The target is a ParB/Sulfiredoxin domain-containing protein from Erysipelotrichales, possibly a single domain of it, and the binder is a nanobody.

Target sequence: MRIIKVDISQINYQYRDYDQNLYDSVMRIGFSFPIQLIIKDNKYLCLDGHKRLSVLQDILEKNPQYKRGSQVYVLIKNNDNIRSNDCWRGRNSH

Starting nanobody: QVQLVESGGGLVQAGGSLRLSCAASGSFISNMTSGWYRQAPGKQRELVAAIRNRGTTEYADSVKGRFTLSRDNAKNTVYLQMNSLKPEDTAVYYCNVKLGGDYWGQGTQVTVSS

Predicted starting complex, target first:
Amino acid sequence: MRIIKVDISQINYQYRDYDQNLYDSVMRIGFSFPIQLIIKDNKYLCLDGHKRLSVLQDILEKNPQYKRGSQVYVLIKNNDNIRSNDCWRGRNSH
Amino acid sequence: QVQLVESGGGLVQAGGSLRLSCAASGSFISNMTSGWYRQAPGKQRELVAAIRNRGTTEYADSVKGRFTLSRDNAKNTVYLQMNSLKPEDTAVYYCNVKLGGDYWGQGTQVTVSS
């Protein structure tokens, strides 16, 4: 598996509420770990990192000169791993 | 890369209606503040309506009650329904999405004749 940079605008994720501590942390140091995605129908779907992406979007709107920009490191997961998948509860994120 | 395509502009008599559409490609806009600005000749571009990433909507005072902004996330499209149009609504209307800065469409002309 490879870590690459992807613009947040190309990631399909669910906006999630977050606390101010996470906002301040992302503002100060960015993301500590890659966003986890899969590729489905030639699109990046977020598996893990919805809150961090939500924070980044809000930072970018409030502070267009945010030093880390709109690109994030991502880890692309294999669809076969996700499509162990006949169980909708079968996500591997803990 | 983000691409924004506006449609629905044109010439209309005062009191009429138009519906603007902005279809986005190359990005997902569902979580971005997006909406419409307008610019009349010799004036600065001004906000008309915006829907925030959390779903709340803002309108310029001059259009409240007449314009309705909506977003269809499945179609990655933002709409502006413009009713009770006035000659002062005449402008180029620009679709806008916000990500680290502003992304703009090419603009669509709206002309309201008296």

The starting design has no well-defined position on the target. All structures here, and all gains, losses and ties in binding, are computed rather than measured. Each step makes substitutions in the template, meaning the best design so far, and compares the variant with it. Nanobody residues are numbered sequentially along the chain, and its binding loops are CDR1, CDR2 and CDR3.

## Step 1: Position 53

Problem: True or false: N53->H, in CDR2, is predicted to cost the binder some of its binding?

Solution: True, predicted binding is lost. A small amide becomes a larger imidazole ring, but neither version docks reliably, so no contact explains the loss. N53 stays.

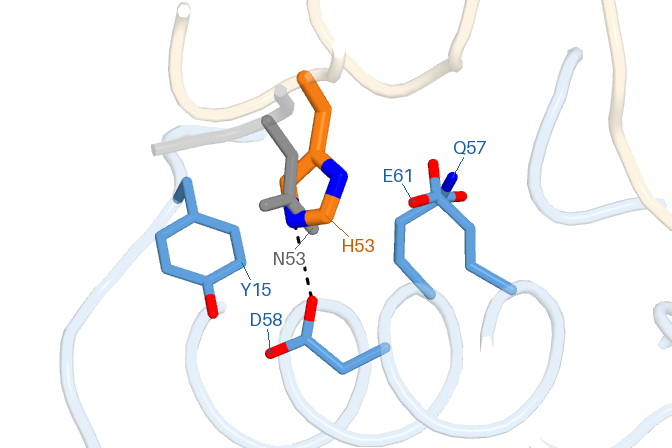
N53->H near target Y15, Q57, D58 and E61, with the old side chain gray, the new one orange and the target's residues blue. The close-ups each come from a single predicted structure, whose polar contacts are dashed; the discussion ignores those that don't recur across predictions.

## Step 2: Position 54

Problem: Is the R54->K variant, changed in CDR2, predicted to bind worse than the template?

Solution: No, they are comparable. K54 lies against target Y15 and forms a salt bridge with target D17, whereas the template's placement is too uncertain to assign contacts. Both side chains are long and positive, which may explain the tie. The template keeps R54.

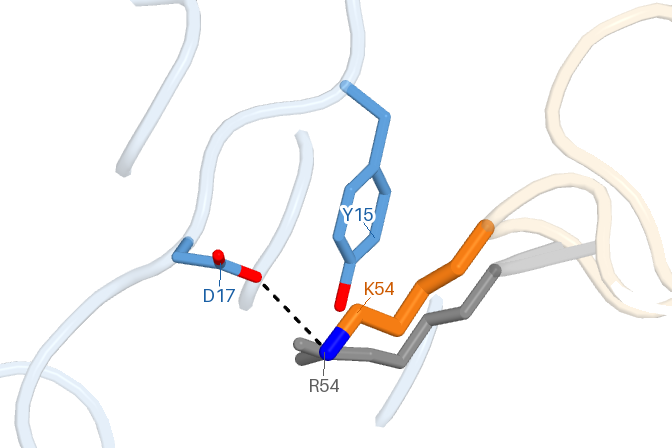
R54->K beside target Y15 and D17.

## Step 3: Positions 33 and 53

Problem: Does T33->A + N53->F improve predicted binding, or is it a liability?

Solution: It is a liability. The pair removes a hydroxyl from CDR1 and puts an aromatic ring in CDR2. The binding position remains unresolved, and neither substitution can be blamed alone. Both are dropped.

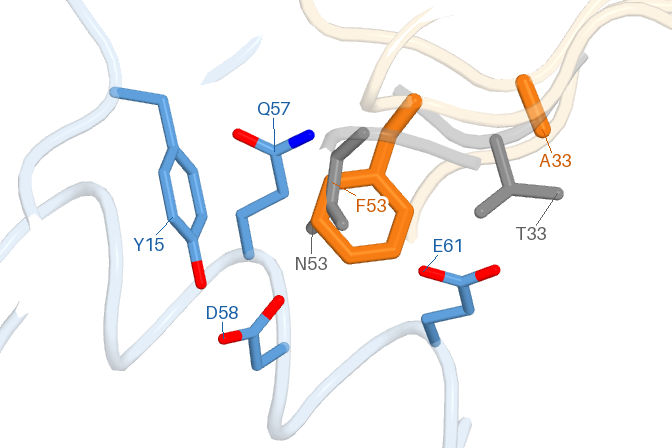
T33->A + N53->F with target Y15, Q57, D58 and E61.

## Step 4: Positions 26 and 27

Problem: Is the G26->Y + S27->R variant likely to gain or lose affinity?

Solution: It is predicted to lose affinity. Two small CDR1 residues become bulky, and one adds a positive charge. The loop may tolerate this poorly, but there are no dependable contacts to test that idea. The template is unchanged.

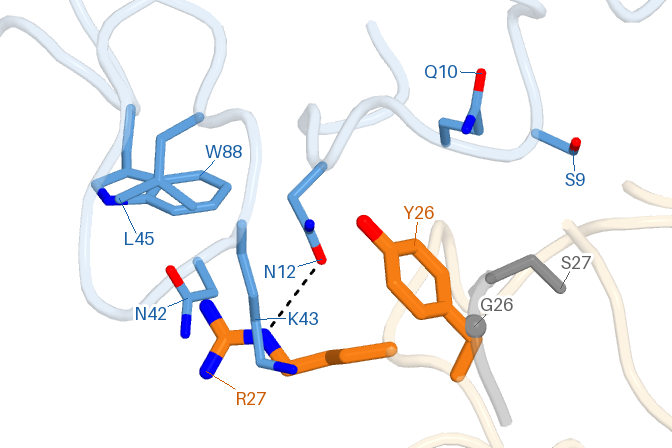
G26->Y + S27->R near target S9, Q10, N12 and K43, with the old binder laid onto the new pose.

## Step 5: Positions 99 and 100

Problem: True or false: L99->G + G100->E is expected to weaken binding?

Solution: True, the prediction is weaker binding. CDR3 gives up a hydrophobic side chain and acquires a negative charge. With neither design settled on the target, the cause is unclear, and the pair is discarded.

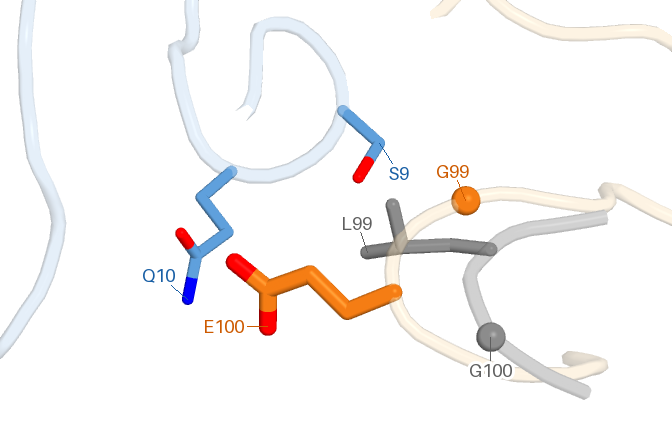
L99->G + G100->E with target S9 and Q10, the old binder laid onto the new pose.

## Step 6: Positions 28, 54, 100 and 101

Problem: Is F28->L + R54->N + G100->L + G101->E predicted to bind worse than the template?

Solution: Yes, worse. CDR1 loses an aromatic ring, CDR2 loses a positive charge, and CDR3 loses two flexible glycines. Any of these could matter, and the uncertain docking cannot distinguish them. None is kept.

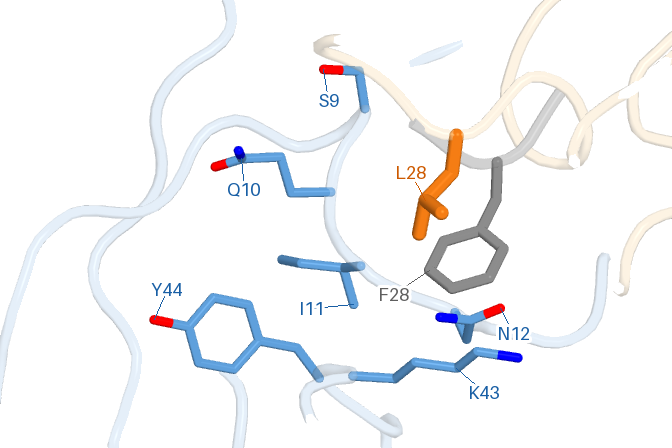
F28->L amid target S9, Q10, I11, N12 and K43.

## Step 7: Positions 54, 98, 100 and 101

Problem: Does R54->D + K98->H + G100->L + G101->D help predicted binding, or hurt it?

Solution: It hurts. Together these substitutions make CDR2 and CDR3 considerably more negative. Charge is a possible cause, although no reliable interface emerges to support it. The starting design remains the template.

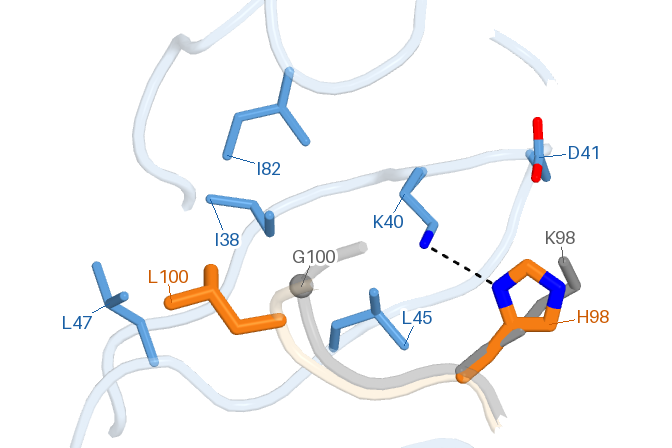
K98->H + G100->L near target I38, K40, D41 and L45, with the old binder laid onto the new pose.

## Step 8: Position 53

Problem: Would you expect N53->L to gain or lose affinity?

Solution: It is predicted to lose affinity, and N53 stays. Leucine is close to asparagine in size, but its side chain cannot form hydrogen bonds. Histidine is polar and also fares worse, so polarity alone seems insufficient here. Again the binder has no clear placement from which to read an explanation.

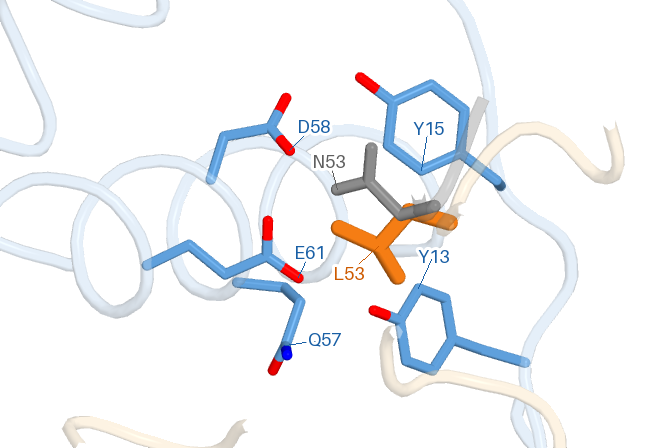
N53->L near target Y13, Y15, Q57, D58 and E61.

## Step 9: Position 27

Problem: True or false: S27->A would cost the binder some predicted binding?

Solution: False; it gains predicted binding. The nanobody now takes a defined position, with A27 in CDR1 brushing target S9 and Q10. Such light contact hardly explains the gain, though removing the hydroxyl may favor a loop shape that fits this helical patch. The variant becomes the template.

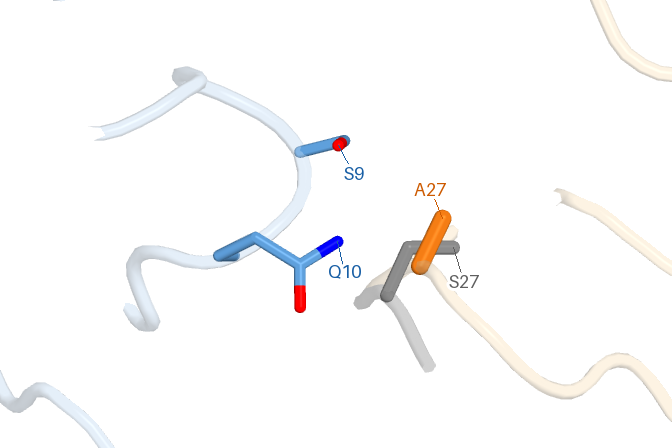
S27->A beside target S9 and Q10.

## Step 10: Positions 31, 34, 53 and 100

Problem: Is N31->H + S34->A + N53->T + G100->A predicted to bind worse than the template?

Solution: No, it is better. In CDR1, N31 rests on target Y13 and hydrogen-bonds to its backbone. H31 preserves this and also packs against and hydrogen-bonds to target Q57. Position 34 has no lasting contact as either serine or alanine.

In CDR2, N53 lies on target Y15 and hydrogen-bonds to target D58. T53 instead packs against target Q57 and E61, hydrogen-bonding to E61 through both side chain and backbone. Threonine's short reach and hydroxyl plausibly suit this polar helix surface.

In CDR3, G100 only grazes target L60 and P64, while A100 sets its methyl group against L60. Binder L99 also gains packing on target L60 and E61. Meanwhile, binder G26, T33 and K98 lose backbone hydrogen bonds to target Q10, E61 and Q57, respectively. The interface has rearranged, so the credit belongs to the group, and all four substitutions enter the template.

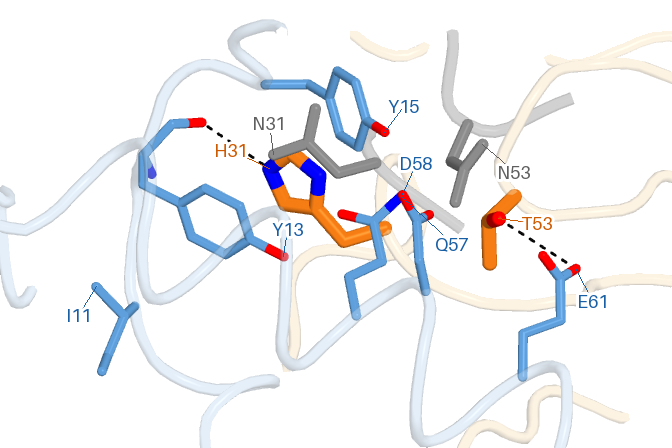
N31->H + N53->T with target Y13, Y15, Q57, D58 and E61.

## Step 11: Position 56

Problem: Does T56->G improve predicted binding, or is it a liability?

Solution: Neither; it is neutral. This CDR2 position makes no sustained contact with the target before or after, so removing its side chain probably costs the interface little. T56 stays.

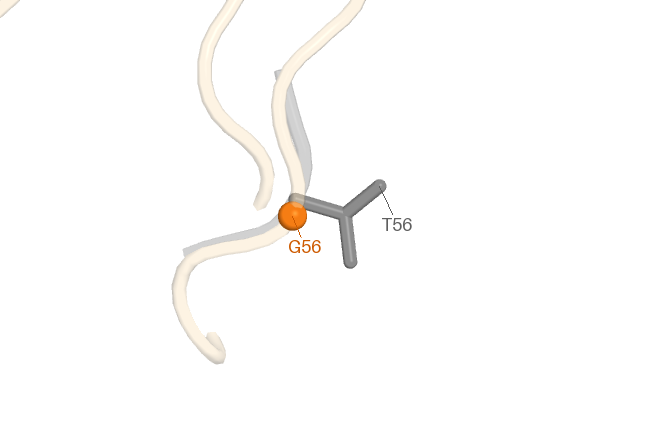
T56->G, with no target residue close enough to be drawn.

## Step 12: Position 101

Problem: Is G101->Y likely to gain or lose affinity?

Solution: It is predicted to gain affinity. G101 in CDR3 has no persistent contact, while Y101 just reaches target D7 and S70. The ring may cover a little extra surface, or replacing glycine may steady the loop, but these faint contacts do not settle the reason. Y101 joins the template.

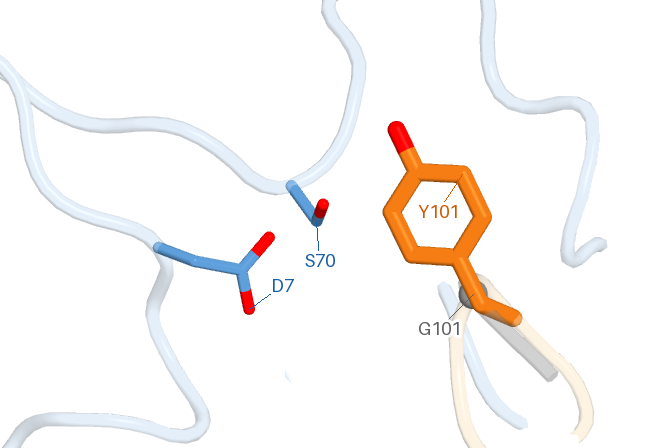
G101->Y near target D7 and S70.

## Step 13: Positions 33 and 102

Problem: True or false: T33->I + D102->S is expected to reduce binding?

Solution: False; predicted binding increases. T33 in CDR1 hydrogen-bonds to target E61, whereas I33 packs against it. Isoleucine keeps threonine's branched shape, and glutamate offers a carbon stem to pack on as well as a charged tip. Position 102 in CDR3 stays clear of steady contact, though it sheds a negative charge.

Elsewhere, binder M32 gains packing on target S9, and binder R54 loses its salt bridge to target D17. Neither substitution is tested alone, and both are carried forward.

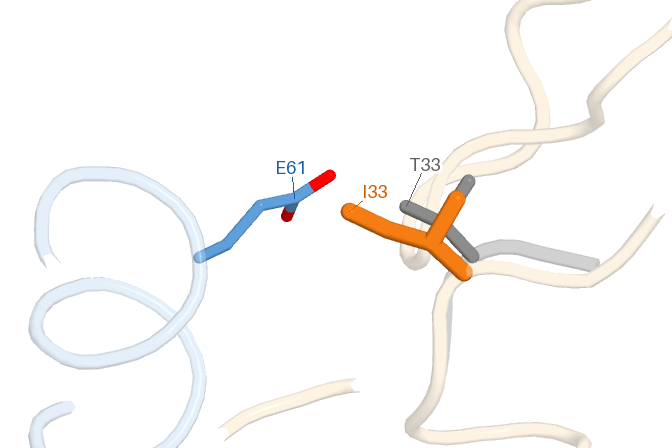
T33->I beside target E61.

## Step 14: Position 99

Problem: Is the L99->Y variant predicted to bind worse than the template?

Solution: Yes, far worse. L99 in CDR3 packs against target L60 and E61. Y99 still meets L60 but exchanges E61 for target S70. The longer, rigid ring probably cannot sit against the helix as leucine does. The template retains L99.

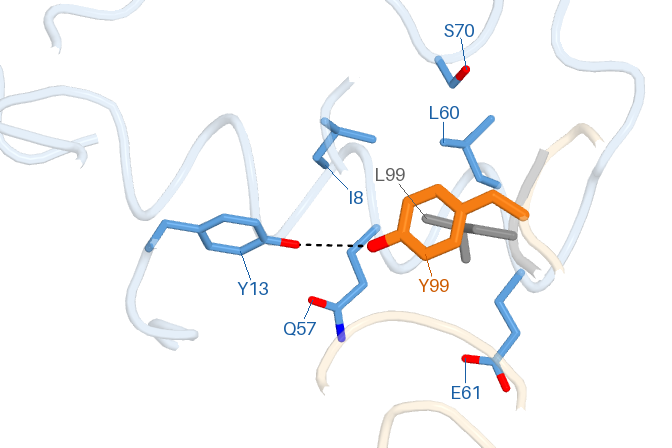
L99->Y among target Q57, L60, E61 and S70.

## Step 15: Positions 28, 52, 54 and 100

Problem: Does F28->K + R52->Q + R54->L + A100->I improve predicted binding, or is it a liability?

Solution: It is a severe liability, and the binder loses its defined position. In the template, F28 packs against target Q10, I11, N12 and K43, with a backbone-to-backbone hydrogen bond to target S9. Lysine removes the ring and could bring a positive charge near K43.

R52 packs on target E61 and forms a salt bridge that neutral glutamine cannot reproduce. R54 rests on target Y15 and hydrogen-bonds to it, which leucine's side chain cannot do. Isoleucine adds bulk where A100 meets target L60. Each is a plausible cause, none is isolated, and all are discarded.

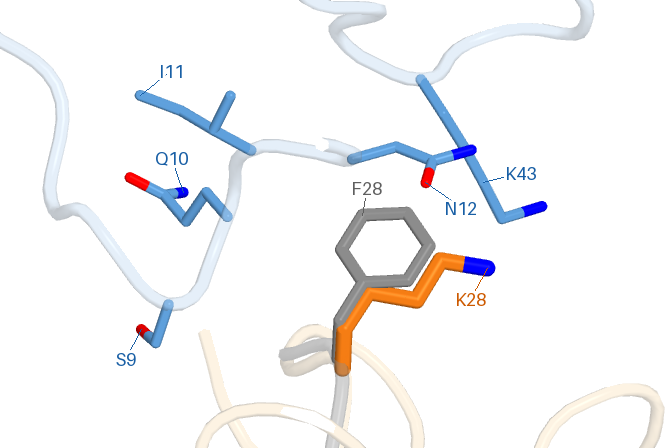
F28->K with target S9, Q10, I11, N12 and K43, the variant laid onto the earlier design's pose.

## Step 16: Position 31

Problem: Is H31->N likely to gain or lose affinity?

Solution: Likely neither; predicted affinity holds. N31 keeps the hydrogen bond to the backbone of target Y13 and the packing on Y13 and Q57, losing the hydrogen bond to Q57. That bond therefore seems dispensable, and histidine is unlikely to be the main source of the gain in step 10. H31 stays.

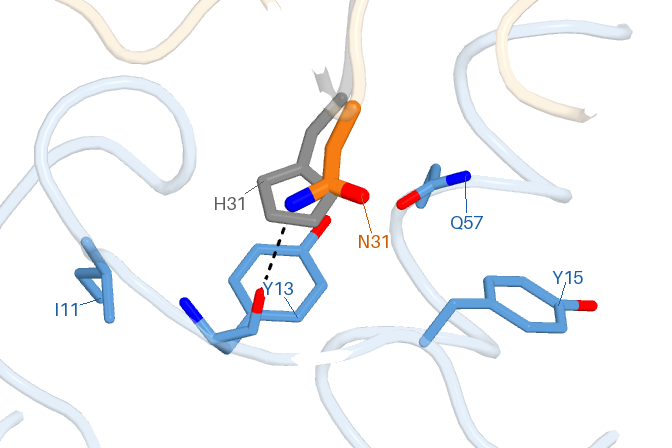
H31->N beside target I11, Y13, Y15 and Q57.

## What this target wants

The best design is the template from step 13, carrying S27->A + N31->H + T33->I + S34->A + N53->T + G100->A + G101->Y + D102->S. It has a well-defined modelled interface and is predicted to bind far better than the start.

Final nanobody: QVQLVESGGGLVQAGGSLRLSCAASGAFISHMIAGWYRQAPGKQRELVAAIRTRGTTEYADSVKGRFTLSRDNAKNTVYLQMNSLKPEDTAVYYCNVKLAYSYWGQGTQVTVSS

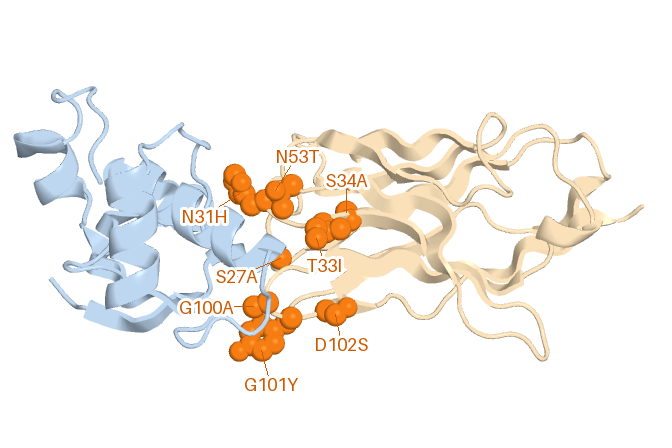
The whole final complex, with the target pale blue, the binder pale orange and the side chains that differ from the start as orange spheres.

The predictions favor a binder that spans the target's S9 to Y15 stretch and the helix bearing Q57, L60 and E61. On the first patch, small A27 and hydrophobic M32 meet target S9, while aromatic F28 covers Q10, I11, N12 and K43. Position 31 suits a polar side chain, histidine or asparagine, that reaches the backbone of target Y13. Position 54 offers a long, positive side chain to target Y15, with lysine comparable to arginine in the starting design.

On the helix, target E61 is surrounded by positive R52, the short hydroxyl-bearing T53 and hydrophobic I33. Target L60 takes compact nonpolar partners, L99 and A100. Tyrosine is favored over glycine at 101 despite little direct contact, and position 56 tolerates losing its side chain.

The predictions argue most clearly against tyrosine at 99 and, in the starting design, histidine or leucine at 53. Bulky residues at 26 and 27, acidic additions to CDR3, and replacement of F28 or R52 also appear unfavorable, although those warnings rest on combined substitutions.